# A helical minibinder on a transcriptional repressor

The starting design is a 66-residue minibinder that lays its second and third helices against a transcriptional repressor from Actinomycetota. All structures and outcomes here are computed, so each verdict reflects a prediction and never an experiment.

Target sequence: MSIDEVLRAQDFRVTRARTLVWQVLDEAQSHLSAADILQRVHDYDESINSSSVYRALSLFAELELVRETRQGELSTWEPAHDDAVIHLRCELCDITIHFDAPTVNNLRKQVGNITNFTPTSIDVRISGVCESCSSAT

Starting binder: MSVGERIFATYSRLLERASRQGRSEAASPLFRQFVSALKAAGVSRRERRKEIRRFVRLAFRLERQQ

This is the structural model for those sequences.
Amino acid sequence: MSIDEVLRAQDFRVTRARTLVWQVLDEAQSHLSAADILQRVHDYDESINSSSVYRALSLFAELELVRETRQGELSTWEPAHDDAVIHLRCELCDITIHFDAPTVNNLRKQVGNITNFTPTSIDVRISGVCESCSSAT
Amino acid sequence: MSVGERIFATYSRLLERASRQGRSEAASPLFRQFVSALKAAGVSRRERRKEIRRFVRLAFRLERQQ
């Protein structure tokens, strides 16, 4: 199943920028910054400008097809079809931090092995106090 | 359960069965049939978008497991 089919089904235009941005993210086995994505898109088509890349990422985020992870000033992007990420929320400043953990993958395997149930999503949410807020006291 | 949710339940079971049988190529025709069924049932554009998102995430997840 292709991203082009997904876009058409939701009445969005299929554009080369959207196809290439998705292809780059799907081919990557790591989180990519917008600059990384633009550079890899340019390996296929130099005419794609940065605003087209950002608009494609914004659309995919709205459709919940990609996940943005923010660490300080830097944002990185990945396909959202794997939900083995733990969401940390600070109770004091409401910052949300995404944390990759092998434990969520083990939980998925355990559920599948014990129940013959196929999880389609696992949402792990942890509330606490971030380092900044903890240090300020 | 809404009409859109019933349609999702039907087509998600078909997709899961095809995946267990190793028939990854079935995802595209099942997706097209699913979207067509939502439209034919008069499911609103906003509700269709929600149900399509659920199906797409399931389909890509199952594809990775193969």

On binder helix 2, Phe31 lies against the target's Met1, Glu5, Val6 and Ala9, while Ser28 and Arg32 make polar contacts with Glu5. On helix 3, Val56 meets target Met1 and Val6, Phe60 meets Met1 and Trp22, and Arg53 pairs with Glu64.

Each mutant is built on, and compared with, the best design so far, called the template. Substitutions are always in the binder.

## The two contact helices

The first mutant combines arginine 57 to threonine with arginine 61 to serine, and comes out level in the prediction. The arginines sat near like charges, the target's Arg67 and Arg108 respectively. Removing them also removes a hydrogen bond from position 57 to the backbone of target Glu64, and Thr57 rests on His81 and Asp82 instead. Gains and losses may cancel, and the template stays.

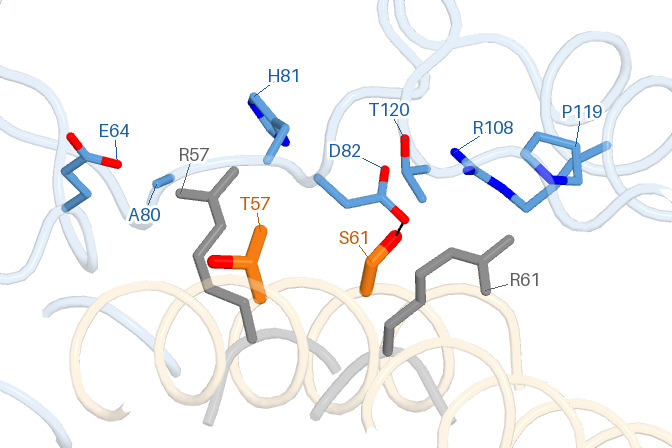
Arginine 57 to threonine and arginine 61 to serine near target Glu64, His81, Asp82 and Arg108, with old side chains gray, new ones orange and target residues blue. The close-ups each come from a single predicted structure, whose polar contacts are dashed; only those that persist from model to model count as bonds in the text.

Phenylalanine 31 to tyrosine comes out behind. The model can no longer place the binder reliably. The added hydroxyl probably suits the largely nonpolar patch around target Met1, Val6 and Ala9 poorly.

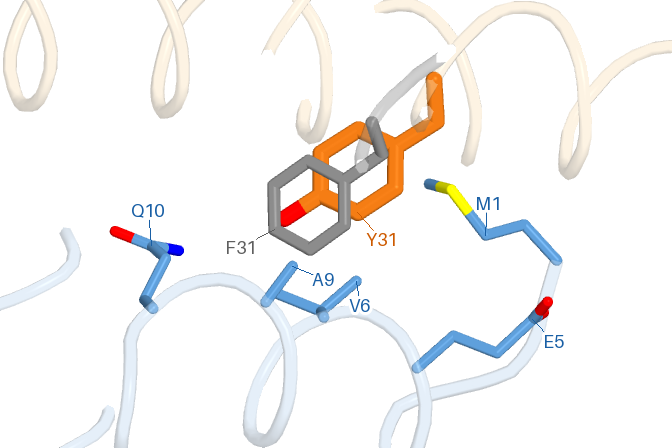
Phenylalanine 31 to tyrosine, with target Met1, Glu5, Val6 and Ala9.

With arginine 49 to methionine and phenylalanine 60 to leucine, the prediction puts the mutant behind. Position 49 only grazes the target in either form. Leu60 still reaches target Trp22, but both it and binder Ala59 lose Met1. The smaller side chain is the likelier cause, though the pair does not isolate it.

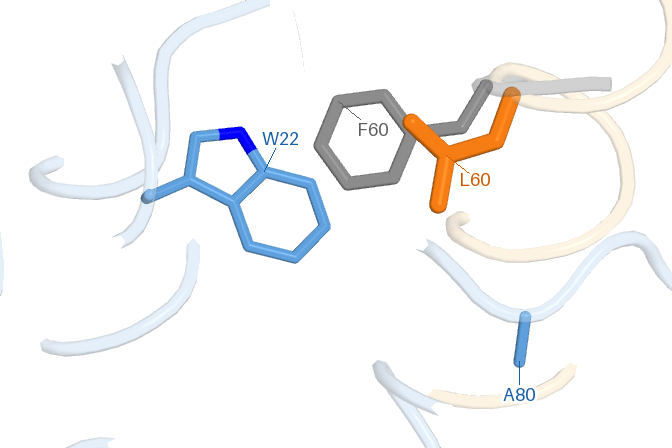
Phenylalanine 60 to leucine near target Trp22 and Ala80, with the old binder laid onto the new pose.

Phenylalanine 31 to arginine lands far behind. No dependable pose emerges. Although target Glu5 offers an opposite charge, a flexible, charged side chain is presumably a poor replacement for a ring covering nonpolar surface.

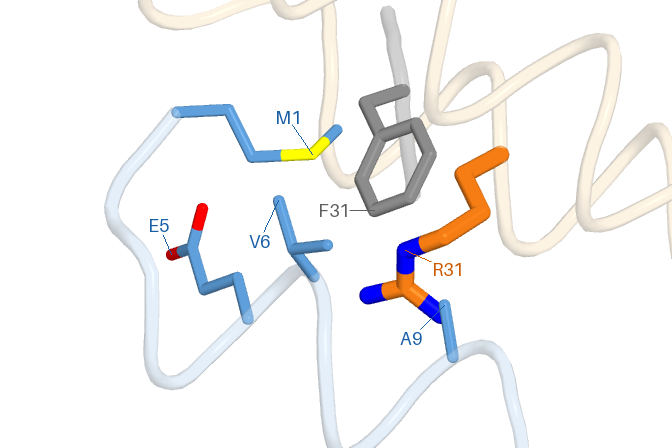
Phenylalanine 31 to arginine, with target Met1, Glu5, Val6 and Ala9.

Arginine 32 to tyrosine leaves the prediction essentially unchanged. The salt bridge to target Glu5 disappears and the tyrosine finds no lasting partner, so that bridge seems dispensable. The substitution is not kept.

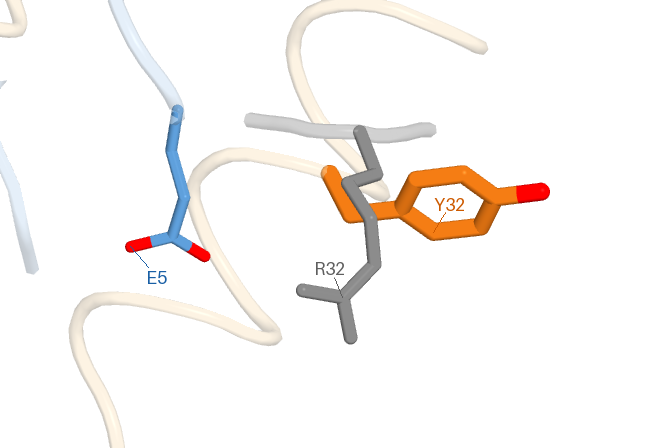
Arginine 32 to tyrosine beside target Glu5.

Serine 28 to aspartate, arginine 32 to lysine and arginine 49 to tyrosine together come out behind. The binder's placement becomes uncertain. Asp28 would put a negative charge where serine hydrogen-bonded to target Glu5, a plausible repulsion, but any of the three could contribute.

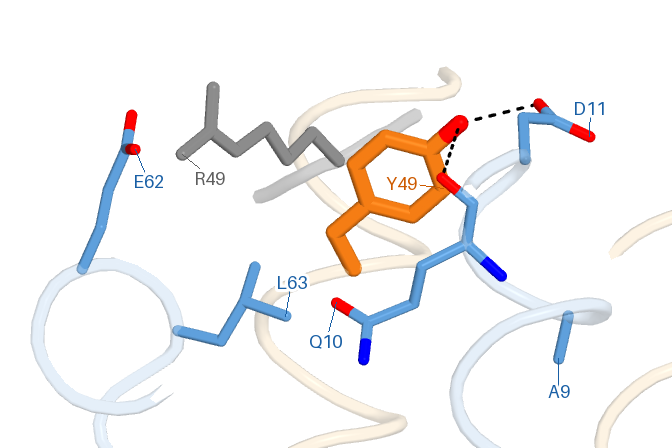
Arginine 49 to tyrosine, with target Gln10, Asp11, Glu62 and Leu63.

Pairing arginine 32 to methionine with arginine 49 to glutamate gives a tie. Position 32 again gives up target Glu5, and Glu49 merely brushes Gln10. Elsewhere, binder Arg45 picks up target Asp11, while binder Arg57 loses its backbone hydrogen bond. The starting design remains the template.

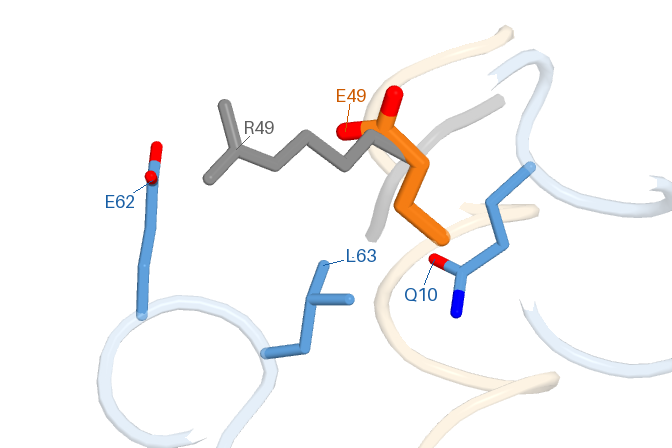
Arginine 49 to glutamate, with target Gln10, Glu62 and Leu63.

## Helix 3 and the nonpolar patch

Serine 44 to proline, arginine 45 to lysine and valine 56 to alanine bring the mutant out ahead in the prediction. The pose shifts. Ala56 keeps target Val6 but leaves Met1, Lys45 forms a salt bridge with Asp11, and binder Arg49 now lies against Gln10 with a backbone hydrogen bond. Pro44, in the loop before helix 3, has no stable contact. A smaller residue at 56 may let the helix settle differently, but the credit cannot be divided. All three substitutions enter the template.

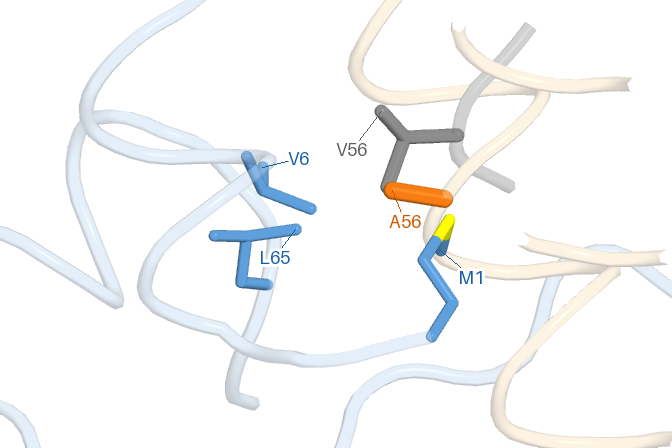
Valine 56 to alanine, with target Met1, Val6 and Leu65.

Arginine 61 to threonine makes no real difference. The arginine only skimmed target Asp83, and the threonine skims Ala80, His81 and Asp82, as befits a peripheral position. The template keeps Arg61.

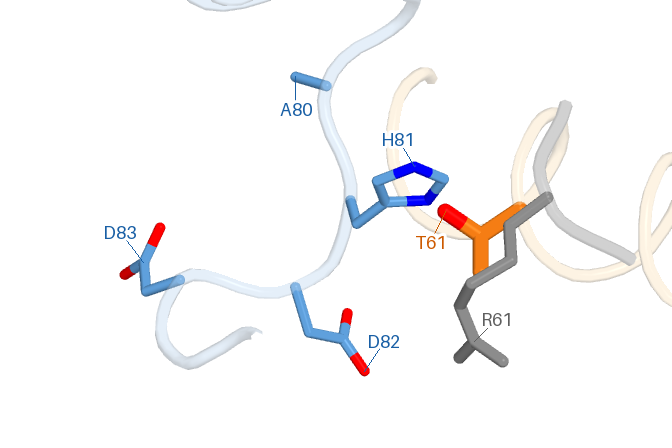
Arginine 61 to threonine beside target Ala80, His81, Asp82 and Asp83.

Phenylalanine 31 to methionine with phenylalanine 60 to isoleucine comes out far behind. In the template, Phe60 spreads across target Met1, Ser2, Ile3, Val6 and Trp22, next to the patch under Phe31. With both rings gone, the model finds no convincing pose. Both replacements are hydrophobic, which suggests that shape and size matter too, at one site or both.

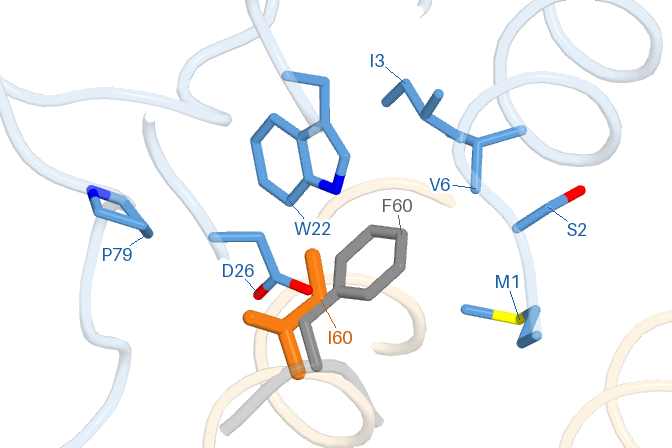
Phenylalanine 60 to isoleucine, laid onto the earlier design's pose, with target Met1, Ile3, Val6 and Trp22.

Lysine 45 to aspartate moves the design ahead in the prediction. Position 45 loses its salt bridge to target Asp11, and binder Arg49 takes over that partner. Binder Arg53 leaves target Glu64 to lie against Gln10 and hydrogen-bond to it. Positions 45 and 49 are about a helical turn apart, so two positive side chains there may have been competing. Asp45 is carried forward.

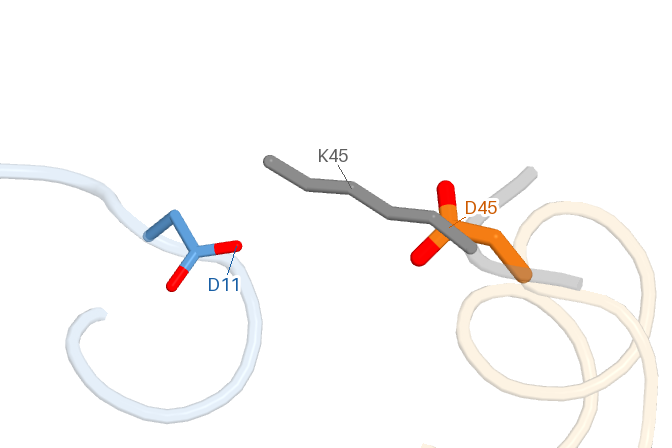
Lysine 45 to aspartate beside target Asp11.

Phenylalanine 60 to glutamate falls far behind. The binder has no trustworthy placement. This single substitution isolates position 60, where a carboxylate is probably unable to replace the ring's broad contact with target Met1, Ile3, Val6 and Trp22.

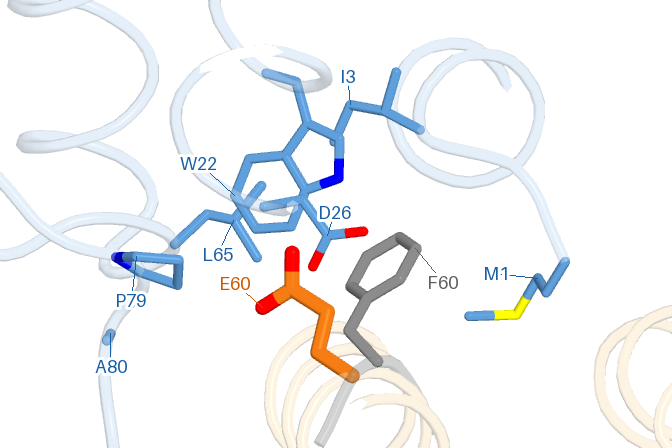
Phenylalanine 60 to glutamate, laid onto the earlier design's pose, with target Met1, Ile3, Trp22 and Asp26.

For alanine 56 to glutamate, the prediction is likewise far behind. Alanine sat against target Val6, and with glutamate the pose becomes unreliable. A longer, charged side chain would likely be crowded and stripped of water in this nonpolar spot.

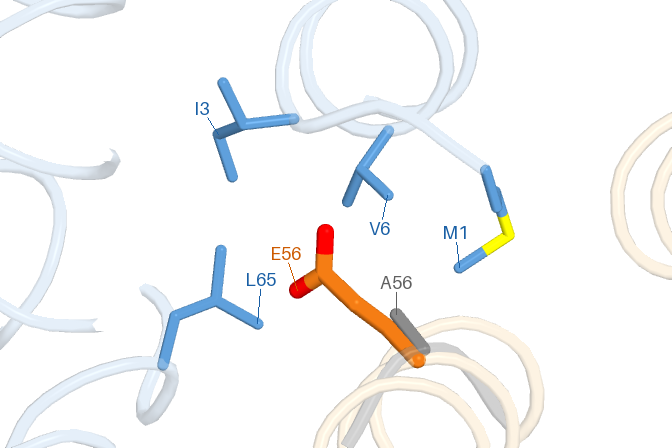
Alanine 56 to glutamate, laid onto the earlier design's pose, with target Met1, Ile3, Val6 and Leu65.

## Polar contacts along helix 3

Phenylalanine 8 to tyrosine with aspartate 45 to lysine comes out behind. Position 8, on helix 1, stays clear of the target. Lys45 reclaims target Asp11 from binder Arg49, and binder Arg53 lets go of Gln10. This largely undoes the earlier rearrangement, which could explain the loss, though Tyr8 may also play a part.

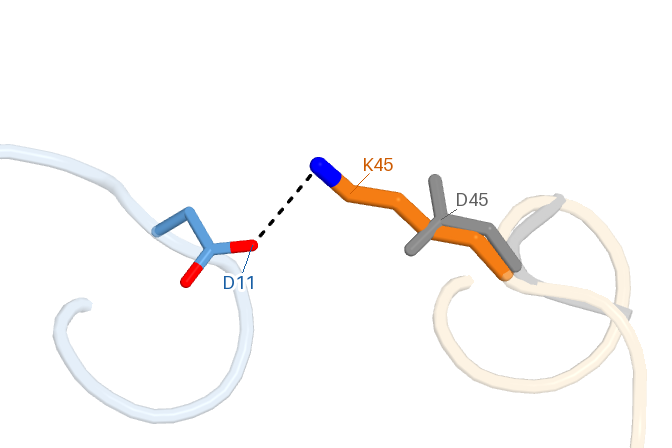
Aspartate 45 to lysine beside target Asp11, with the old binder laid onto the new pose.

Leucine 14 to arginine, glutamate 16 to arginine and arginine 49 to aspartate finish level with the template. Neither helix 1 position engages the target. Asp49 still lies on target Gln10 but lacks the arginine's hydrogen bonding and its bridge to Asp11, while binder Ile52 regains Gln10. The contacts do not clearly explain why so little changes, and none of the three is kept.

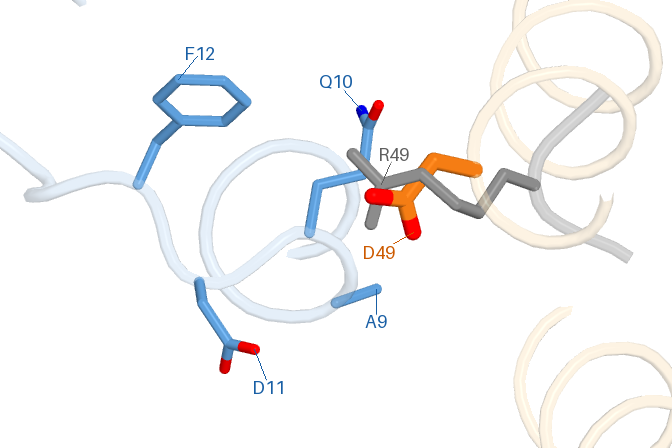
Arginine 49 to aspartate, with target Ala9, Gln10, Asp11 and Phe12.

Arginine 49 to lysine plus phenylalanine 60 to leucine ends up far behind. Lys49 preserves the bridge to target Asp11 and a backbone hydrogen bond with Gln10. Leu60 holds only Trp22, abandoning Met1, Ser2, Ile3 and Val6. That lost packing is the probable cause, as with the earlier leucine, although binder Asp45 also comes close to the like charge of Asp11.

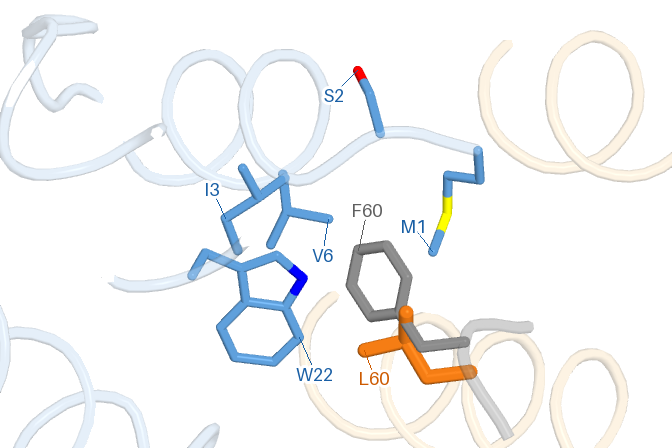
Phenylalanine 60 to leucine, with target Met1, Ser2, Ile3, Val6 and Trp22.

The prediction places arginine 49 to serine, glutamate 63 to tryptophan and arginine 64 to methionine, taken together, far behind. Ser49 hydrogen-bonds to target Gln10 but loses Asp11, and binder Arg53 leaves Gln10. Trp63 removes a like charge near target Asp26 without gaining a contact. Met64 trades the arginine's bridge to Asp26 and its contact with Pro79 for His81. Both ends of the helix lose salt bridges, so no single substitution can be blamed.

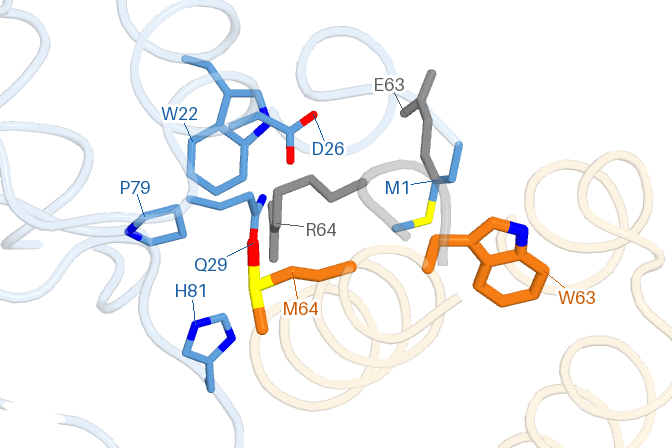
Arginine 64 to methionine and glutamate 63 to tryptophan, with target Trp22, Asp26, Pro79 and His81.

Aspartate 45 to lysine with arginine 49 to aspartate comes out ahead in the prediction. Lys45 bridges to target Asp11 and hydrogen-bonds to the backbone of Gln10, while Asp49 rests on Gln10. Binder Val35, Ile52 and Arg53 add contacts with target Ala9, Gln10 and Leu65, respectively. Lys45 lost ground beside Arg49, and Asp49 only tied beside Asp45, though both of those mutants carried other substitutions. The pattern suggests that this site suits one positive residue next to an acidic one. Both substitutions are kept.

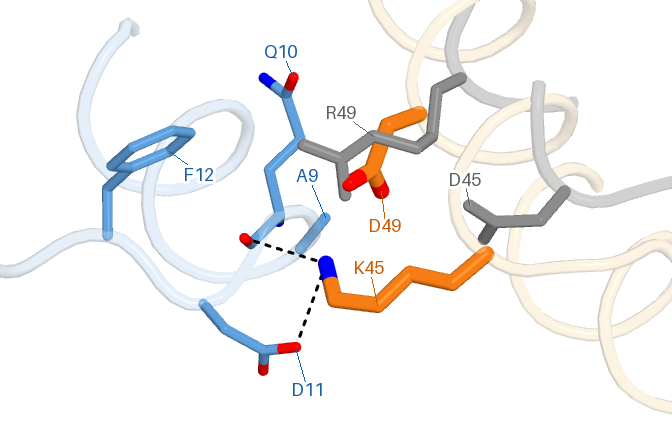
Arginine 49 to aspartate and aspartate 45 to lysine, with target Ala9, Gln10, Asp11 and Phe12.

## The whole interface

This last mutant is the best overall, far ahead of the start in the prediction and with a confidently modelled interface. Its net substitutions are serine 44 to proline, arginine 45 to lysine, arginine 49 to aspartate and valine 56 to alanine.

Final binder: MSVGERIFATYSRLLERASRQGRSEAASPLFRQFVSALKAAGVPKRERDKEIRRFARLAFRLERQQ

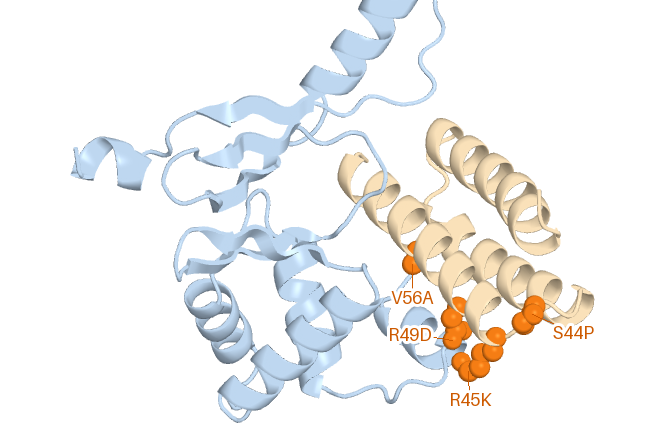
The final complex, with the target pale blue, the binder pale orange and side chains that differ from the start as orange spheres.

The predictions favor phenylalanine at binder positions 31 and 60, covering the target's N-terminal helix and Trp22, with a small nonpolar residue at 56 against Val6. At the target's Gln10 and Asp11, they favor one positive side chain between binder positions 45 and 49, best as Lys45 with Asp49, supported by Ile52 and Arg53. Binder Arg64, paired with target Asp26, seems worth keeping, although it was never changed alone. Binder positions 32 and 61 look tolerant.

The predictions argue against a charge at binder positions 31, 56 or 60, a hydroxyl on the ring at 31, a smaller aliphatic residue at 60, and positive charges at both 45 and 49.